Designing a nanobody against a putative XRE-type DNA-binding protein

A surface that mixes exposed strands with a helix asks for several kinds of chemistry at once. Polar groups need hydrogen-bond partners, aromatic and aliphatic patches need cover, and nearby charges need accommodating. Here that surface belongs to a putative XRE-type DNA-binding protein from Actinomycetes, possibly one domain of it, and the binder is a 118-residue nanobody.

Target sequence: MTVFRATAARDGRFWSVTIHDLPENTAGFTQGRNWTEAEEMTRDAIAGLLDIPADSFDVLLTPEDEEAARAIAAAQQAREEAERAEAAKQRSLQEAALVLTGRGFTVRDAGRALGVSYQRISQLTRGSDQRAGEAA

Starting nanobody: QVQLVETGGGLVQAGGSLRLSCATSGFIFRFIIMGWYRQAPGKERELVASISGGGSADYADSVKGRFTISRDNAKNTISLEMNSLKPDDTAVYYCNIAGRIKGIESNWGQGTQVTVSS

Modelled complex:
């Protein structure tokens, strides 16, 4: 999905937005009373200027202020890293639960070994029981 | 080139009403927040009302409940309906793009004089 970058500058009571990544000779500008309206108006302007559906692209709005932009980028990067790490943790936990129970650990023993409840081990391995029945 | 033409001012008694109009050209009107400003003698120009492209309006405390801003995106115009006018509303009224927009130079028009007598 195409992403259009836009930068916002505070100008008194308003955010003034410059829209980037537009075709040559297409100038995109809009404004919003607050951050939410600035994002909405930016989306509307792109859709109108390019005659494309408003839900066919993403908008990345960042402030022109470099310190603010760096802070937002750093927070977003940290959030994305945490999300990836959490997903990897859940996959690893499921894989370990399947390995341990497959090698004779009870769900209680697997839970103690992995530092989670036995109910969690049972949840993580339930789909395996269903698939094992299909082989027959 | 941005052009802004204000009309509708005049002399009115306190408690009266006026409707101002602003014709615009030279920019893509529907995406831009527009404002009505006023400047009394010896004072700085102040924003009295603004309206977003989607029609959301905001007002200075001094005019809330008395003034109504509206826009017509098909005609590229904004209007200011002013009711219950007071002598303190006496000023030259201007319309303009609210704030600064990169790549658009918007100079003030001549404005329209509103005089409210007591």
């Amino acid at each position: 999905m195409t992403v259009f970058r836009a930068t916002a500058a505070r100008d008194g009571r308003f955010w003034s937005v410059t829209i980037h990544d537009l075709p040559e000779n297409t100038a995109g500008f809009t404004q919003g009373r607050n951050w939410t309206e600035a994002e909405e108006m930016t989306r509307d302007a792109i859709a109108g200027l390019l005659d494309i559906p408003a839900d066919s692209f993403d908008v990345l709005l960042t402030p022109e202020d470099e310190e603010a932009a760096r802070a937002i980028a750093a927070a977003q990067q940290a959030r994305e890293e945490a999300e990836r790490a959490e997903a990897a943790k859940q996959r690893s936990l499921q894989e370990a639960a399947l390995v341990l129970t497959g090698r004779g650990f009870t769900v209680r023993d697997a839970g103690r070994a992995l530092g989670v409840s036995y109910q969690r081990i049972s949840q993580l391995t339930r789909g395996s029981d269903q698939r094992a029945g299909e082989a027959a | 080139q941005v052009q802004l033409v204000e009309t509708g001012g005049g002399l009115v008694q306190a408690g009266g009403s006026l409707r101002l109009s602003c014709a615009t050209s030279g920019f893509i009107f529907r995406f831009i927040i527009m404002g009505w400003y006023r400047q009394a003698p010896g004072k700085e120009r102040e924003l009295v009302a603004s309206i977003s492209g989607g029609g959301s309006a905001d007002y200075a405390d001094s005019v809330k409940g008395r003034f109504t801003i509206s826009r017509d995106n098909a005609k590229n115009t904004i209007s200011l309906e002013m009711n219950s006018l007071k002598p303190d509303d006496t000023a030259v009224y201007y319309c303009n793009i609210a704030g600064r927009i990169k790549g658009i130079e918007s100079n003030w028009g001549q404005g329209t004089q509103v005089t409210v007598s007591s």

All structures and binding outcomes here come from computation, and none is measured. Numbering runs sequentially along each chain, without an antibody numbering scheme. Mutations are always in the binder, and each step is compared with the reference, the best design so far.

Step 1. I32→M changes a CDR1 residue that only grazes target strand residues F29, T30 and Q31. The variant scores above the start and becomes the reference. Methionine packs on target F29, while binder F31 gains packing on target T30 and a backbone-to-backbone hydrogen bond with target Q31, although binder D58 stops packing on target R33. A longer, unbranched side chain probably reaches the aromatic ring more easily.

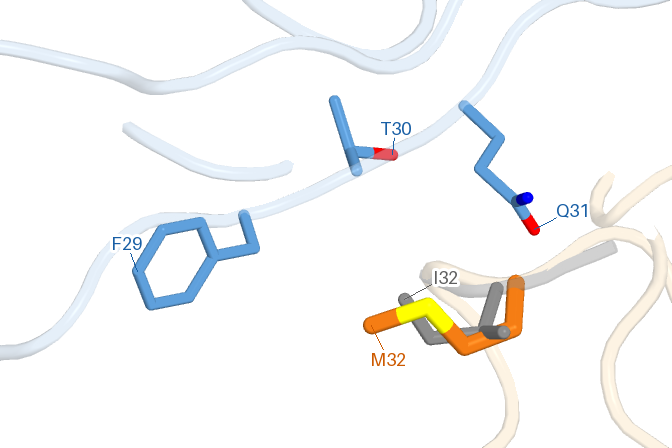
I32→M beside target F29, T30 and Q31, with the old side chain gray, the new one orange and target residues blue. Each close-up shows one of several predicted models, with close polar atoms joined by dashes; the discussion ignores those that don't recur across predictions.

Step 2. I33→T in CDR1 comes with I101→D in CDR3. I33 packs on target F14, Q31 and G32 and hydrogen-bonds to Q31 through the backbone, while I101 rests on target F29 and Q31. The pair scores far below the reference, and no reliable binding arrangement emerges. Both mutations put polar groups where hydrocarbon covers the strands, so either could be responsible.

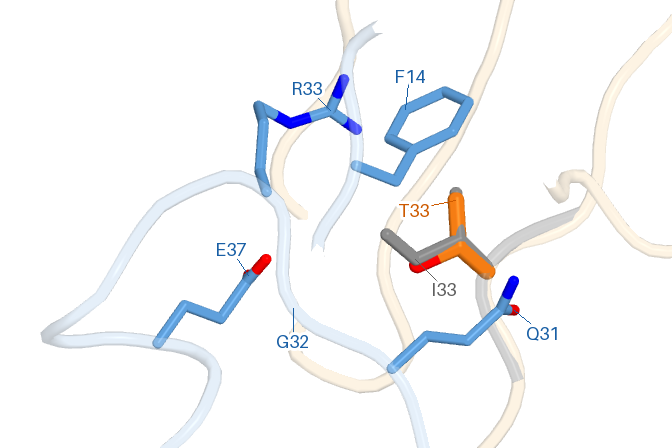
I33→T, laid onto the earlier design's pose, with target F14, Q31, G32, R33 and E37.

Step 3. I97→V removes one carbon from a CDR3 residue that just brushes target Q31. This design scores far below the reference and cannot be placed on the target with confidence. So faint a contact does not explain the result, though I97 may support the loop's shape.

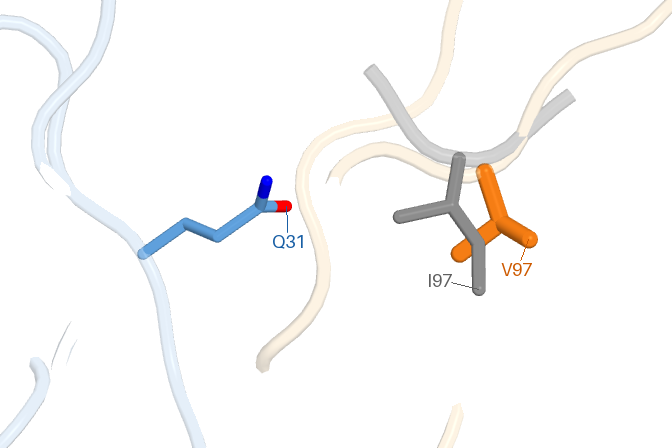
I97→V, laid onto the earlier design's pose, near target Q31.

Step 4. G99→P and R100→S alter neighbors in CDR3. G99 lies lightly against target D11, F14 and Q31, and R100 makes backbone hydrogen bonds to target D11 and S16. Together they score far below the reference, leaving the pose uncertain. Proline may forbid a backbone shape that glycine allows, but its effect cannot be separated from serine's.

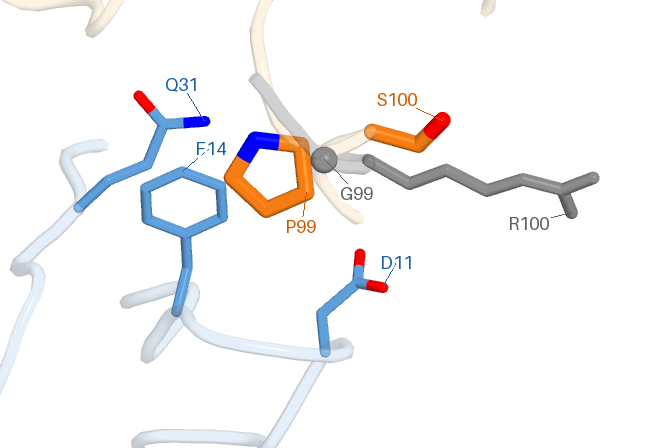
G99→P and R100→S with target D11, F14 and Q31.

Step 5. R100→K and I101→V change the residue bonded to target D11 and S16 and the one packed on target F29 and Q31. The result scores above the reference, and both mutations carry forward. K100 keeps the backbone hydrogen bonds and V101 keeps the packing. The charge and hydrophobic character are preserved, and the unchanged contacts do not account for the gain.

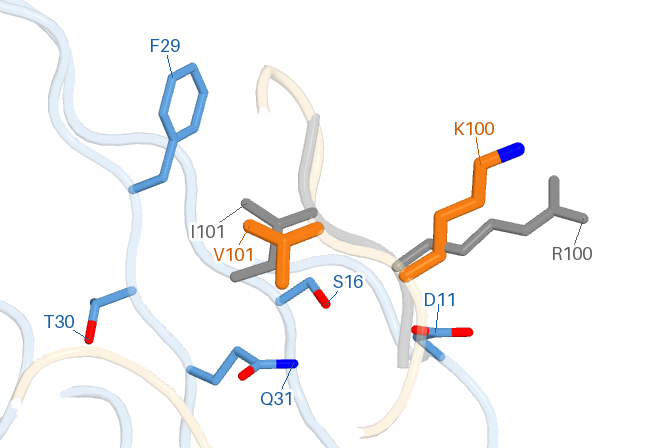
R100→K and I101→V with target D11, S16, F29, T30 and Q31.

Step 6. F31→G in CDR1 is paired with S50→N in CDR2. F31 packs on target T30 and on A45 and L49 of the helix, with backbone bonds to target T30 and Q31, while S50 hydrogen-bonds to target R33. The variant scores below the reference. The hydrogen bonds survive, but the ring's packing disappears and binder K102 leaves target F29. Binder I28 now covers target L49, binder R30 forms a salt bridge with target D44, and binder M32 packs on target T30. These gains apparently fail to replace the ring, though N50 may also contribute to the drop.

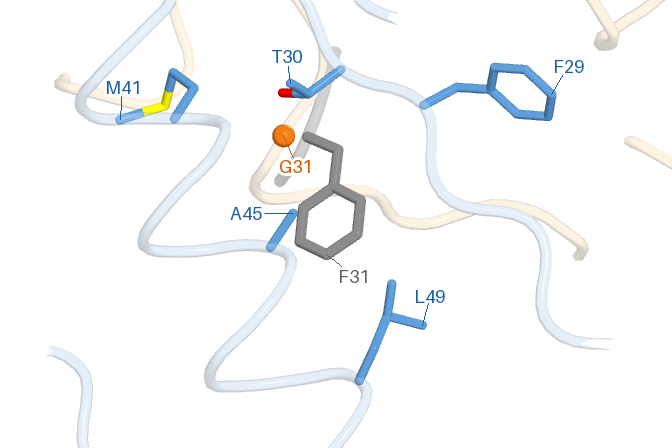
F31→G with target F29, T30, M41, A45 and L49.

Step 7. S52→N enlarges a CDR2 residue that hydrogen-bonds to E37 on the target's helix. It scores above the reference and is kept. Asparagine retains the bond and also packs on E37. Binder I33 reaches target M41, and binder S50 and D58 add a backbone bond and packing, respectively, with target R33. Binder F31 gives up its contacts gained in step 1, and D58 loses a salt bridge with target R13. The amide plausibly suits this spot because it offers the carboxylate a donor while filling more space.

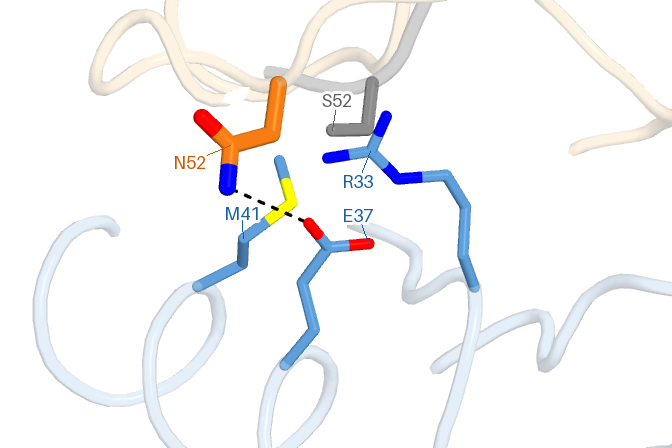
S52→N with target R33, E37 and M41.

Step 8. D58→E in CDR2 accompanies A98→S in CDR3. D58 packs on target R33 and forms a salt bridge with it, while A98 packs on target F14 and has a backbone bond to target Q31. This combination scores below the reference. S98 keeps both contacts, but E58 packs without the salt bridge, and binder I33 loses target M41. The longer acid may misplace its charge, or the hydroxyl may sit poorly against the aromatic ring.

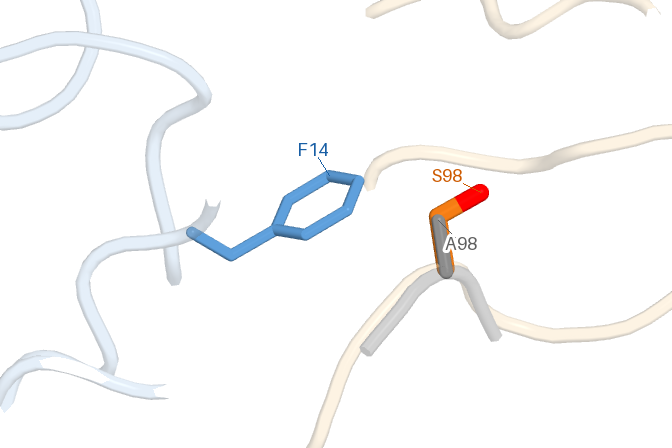
A98→S beside target F14.

Step 9. N52→W replaces the amide bonded to target E37, and G99→A adds a methyl group where glycine skims target D11 and F14. The design scores far below the reference. W52 packs on target E37 and M41 without the hydrogen bond. A99 packs on target F14 and gains a backbone bond to target Q31, as binder K100 does to target S16. However, binder S50 loses both bonds to target R33, and binder I33 loses target M41. The bulky indole may disrupt the polar network of CDR2, though alanine's share is unknown.

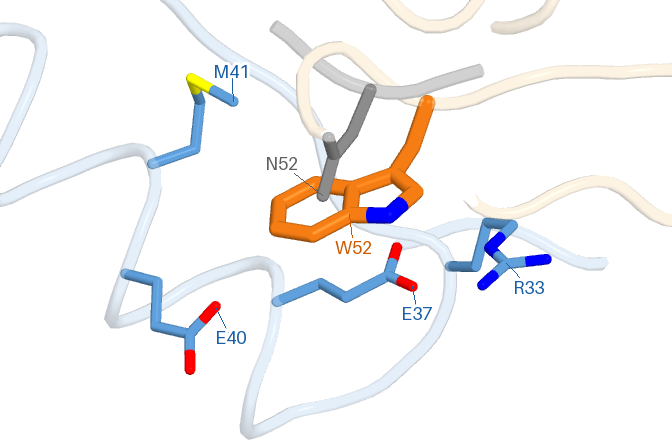
N52→W with target R33, E37, E40 and M41.

Step 10. M32→Q in CDR1 is combined with G53→L in CDR2. In the current reference, M32 makes only glancing contact with target F29, Q31 and M41, and G53 with target M41. The variant scores about level with the reference, which stays. Q32 hydrogen-bonds to the backbone of target F29, and L53 packs on target M41 and D44. Binder V101 gains target T30, while binder I33 gains target E37 but loses target F14. Added contacts need not improve predicted binding, perhaps because gains and costs cancel.

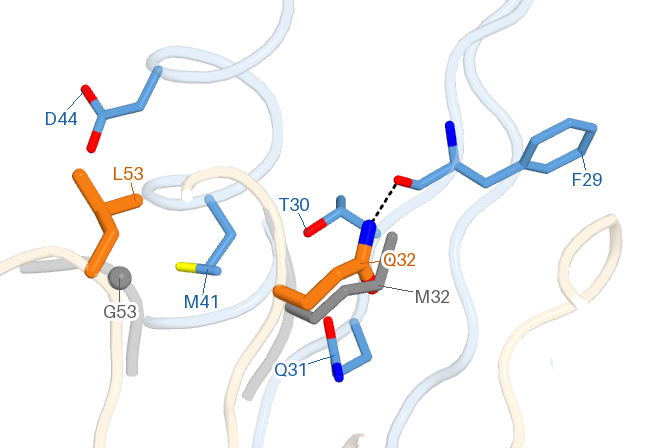
M32→Q and G53→L with target F29, T30, Q31, M41 and D44.

Step 11. F31→N and I33→Y both fall in CDR1. F31 covers target A45 and L49, and I33 nestles among target F14, Q31, G32, R33 and M41. They score far below the reference, with no dependable pose. An amide is probably poor cover for the nonpolar helix patch, and tyrosine may be too large for the isoleucine's space.

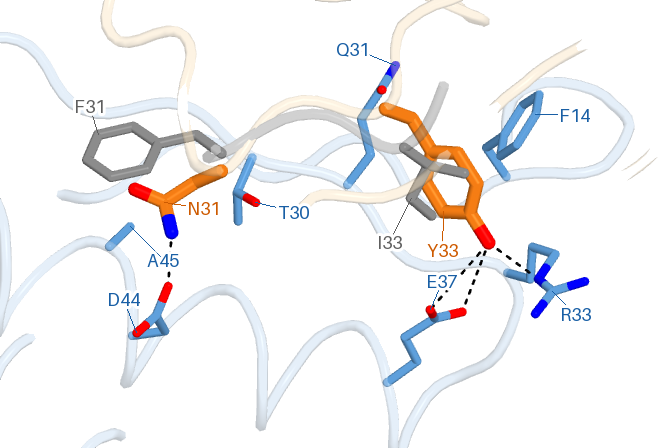
F31→N and I33→Y with target F14, T30, Q31, R33, E37, D44 and A45.

Step 12. S50→R changes the CDR2 serine that holds target R33 by two hydrogen bonds, one involving backbone. On its own, it scores far below the reference, and the complex has no well-defined arrangement. A long cation beside a target arginine likely brings both crowding and repulsion.

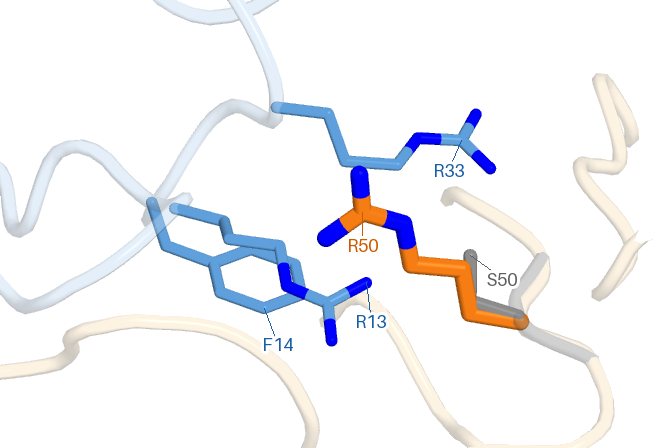
S50→R, laid onto the earlier design's pose, with target R13, F14 and R33.

Step 13. M32→F changes the CDR1 methionine that grazes target F29, Q31 and M41, and E105→P changes a CDR3 residue with no persistent target contact. The pair scores above the reference and replaces it. F32 packs along target F29, T30 and Q31, binder I33 gains target E37, and binder V101 gains target T30. P105 still makes no steady contact. A broad ring could cover the strand better, and proline could stiffen the loop, so neither earns sole credit.

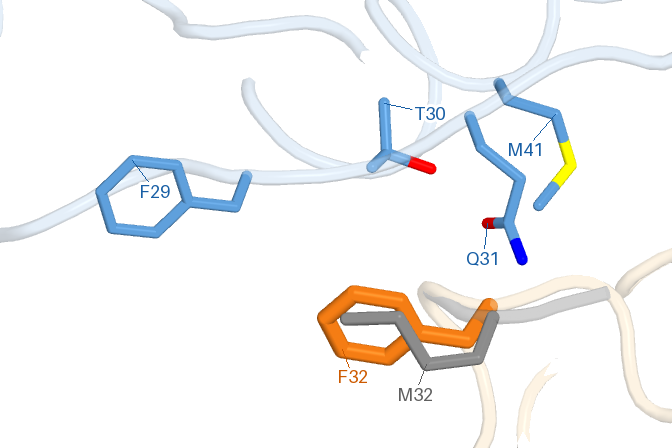
M32→F with target F29, T30, Q31 and M41.

Step 14. F31→M replaces the ring now resting on target A45, G48 and L49, and N52→W replaces the partner of target E37. This variant scores far below the reference and yields no trustworthy pose. Tryptophan at 52 has now appeared in both this drop and that of step 9, which makes it a suspect, but methionine may also cover the helix less well than phenylalanine.

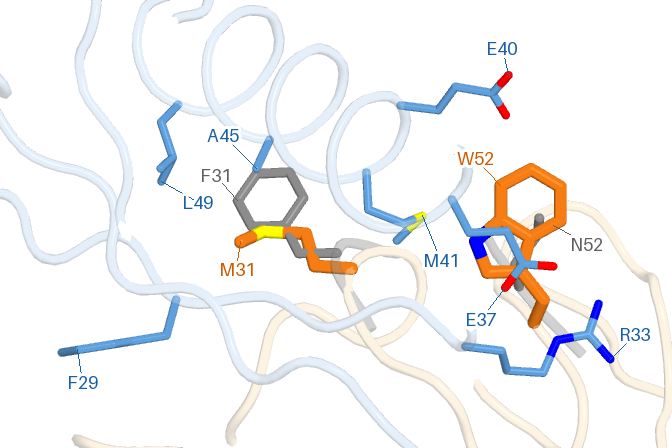
F31→M and N52→W with target F29, R33, E37, E40, M41, A45 and L49.

Step 15. G103→F puts a ring on a CDR3 residue that scarcely meets target F29. It scores below the reference. F103 does pack on target F29, but binder V101 loses that same residue, binder F31 loses target G48, and binder I33 loses target E37. The new ring seems to compete for an occupied surface and shift the fit elsewhere.

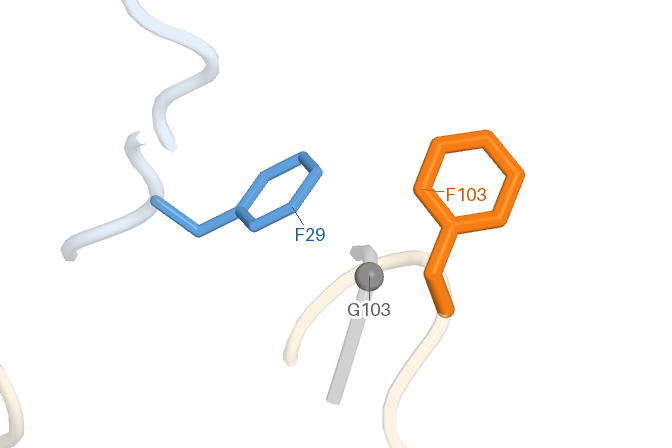
G103→F beside target F29.

Step 16. K100→R restores the original residue where lysine packs on target D11. The score is essentially unchanged, and lysine stays. Arginine makes only light contact with target D11 and S16. The two cations look interchangeable here, hinting that V101 mattered more in step 5, although the surrounding design has since changed.

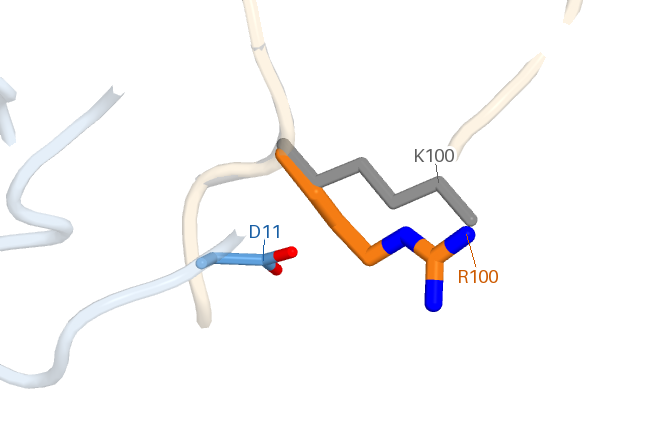
K100→R beside target D11.

Step 17. D58→S in CDR2 and K102→I in CDR3 each remove a charge. D58 forms a salt bridge with target R33. K102 forms one with target E64, packs on target F29 and has a backbone bond to target S16. The design scores far below the reference. S58 keeps only its packing and I102 only its backbone bond. Binder N52 gains target M41, but the three contacts lost in step 15 vanish again. Losing both salt bridges is the likely cost, with the share of each unresolved.

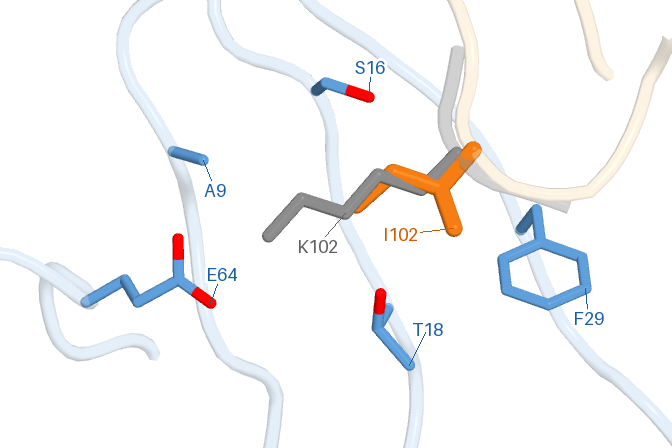
K102→I with target A9, S16, T18, F29 and E64.

Step 18. K100→P exchanges the lysine lying against target D11 for a rigid, neutral residue. It scores on a par with the reference, which is retained. Proline also packs on D11, so a positive charge appears unnecessary here. That tolerance shifts suspicion in step 4 toward G99→P, though serine at 100 is never tried alone.

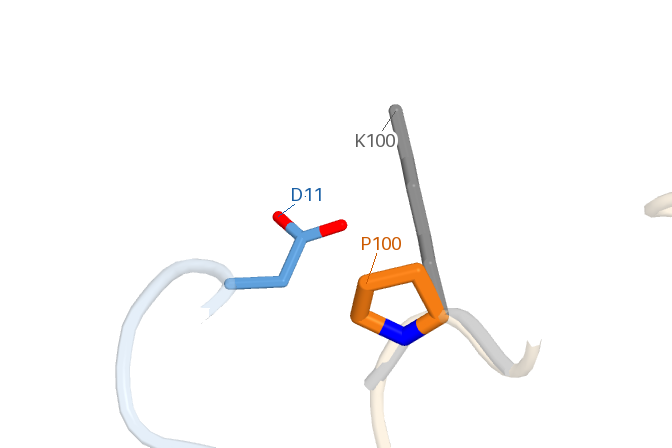
K100→P beside target D11.

The best design overall comes from step 13. It differs from the start by I32→F, S52→N, R100→K, I101→V and E105→P, scores far above it, and has a confidently predicted interface.

Final nanobody: QVQLVETGGGLVQAGGSLRLSCATSGFIFRFFIMGWYRQAPGKERELVASINGGGSADYADSVKGRFTISRDNAKNTISLEMNSLKPDDTAVYYCNIAGKVKGIPSNWGQGTQVTVSS

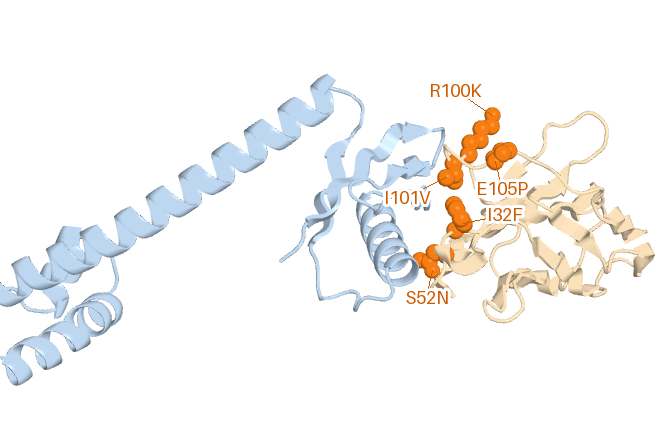
The whole final complex, with the target pale blue, the binder pale orange and side chains that differ from the start as orange spheres.

The predictions favor hydrophobic cover for the target's strands and helix. Binder F31 covers target A45, G48 and L49, binder F32 and V101 lie along target F29, T30 and Q31, and binder I33 spans target Q31 to R33 and reaches E37 and M41. Binder A98 and framework residue L47 pack on target F14. Backbone hydrogen bonds from binder positions 31, 33, 98 and 102 tie the loops to the strands.

Against the target's charges, the predictions favor compact polar residues in CDR2: binder S50, S56 and D58 for target R33, and binder N52 for target E37. Binder K102 supplies a positive partner for target E64, while position 100 accepts lysine, arginine or proline.

The clearest things to avoid, each tested alone, are arginine at binder position 50, valine at 97 and phenylalanine at 103. Paired mutations also argue, less directly, against tryptophan at 52, replacing F31, I33 or G99, placing an acid at 101, and giving up the salt bridges at 58 and 102.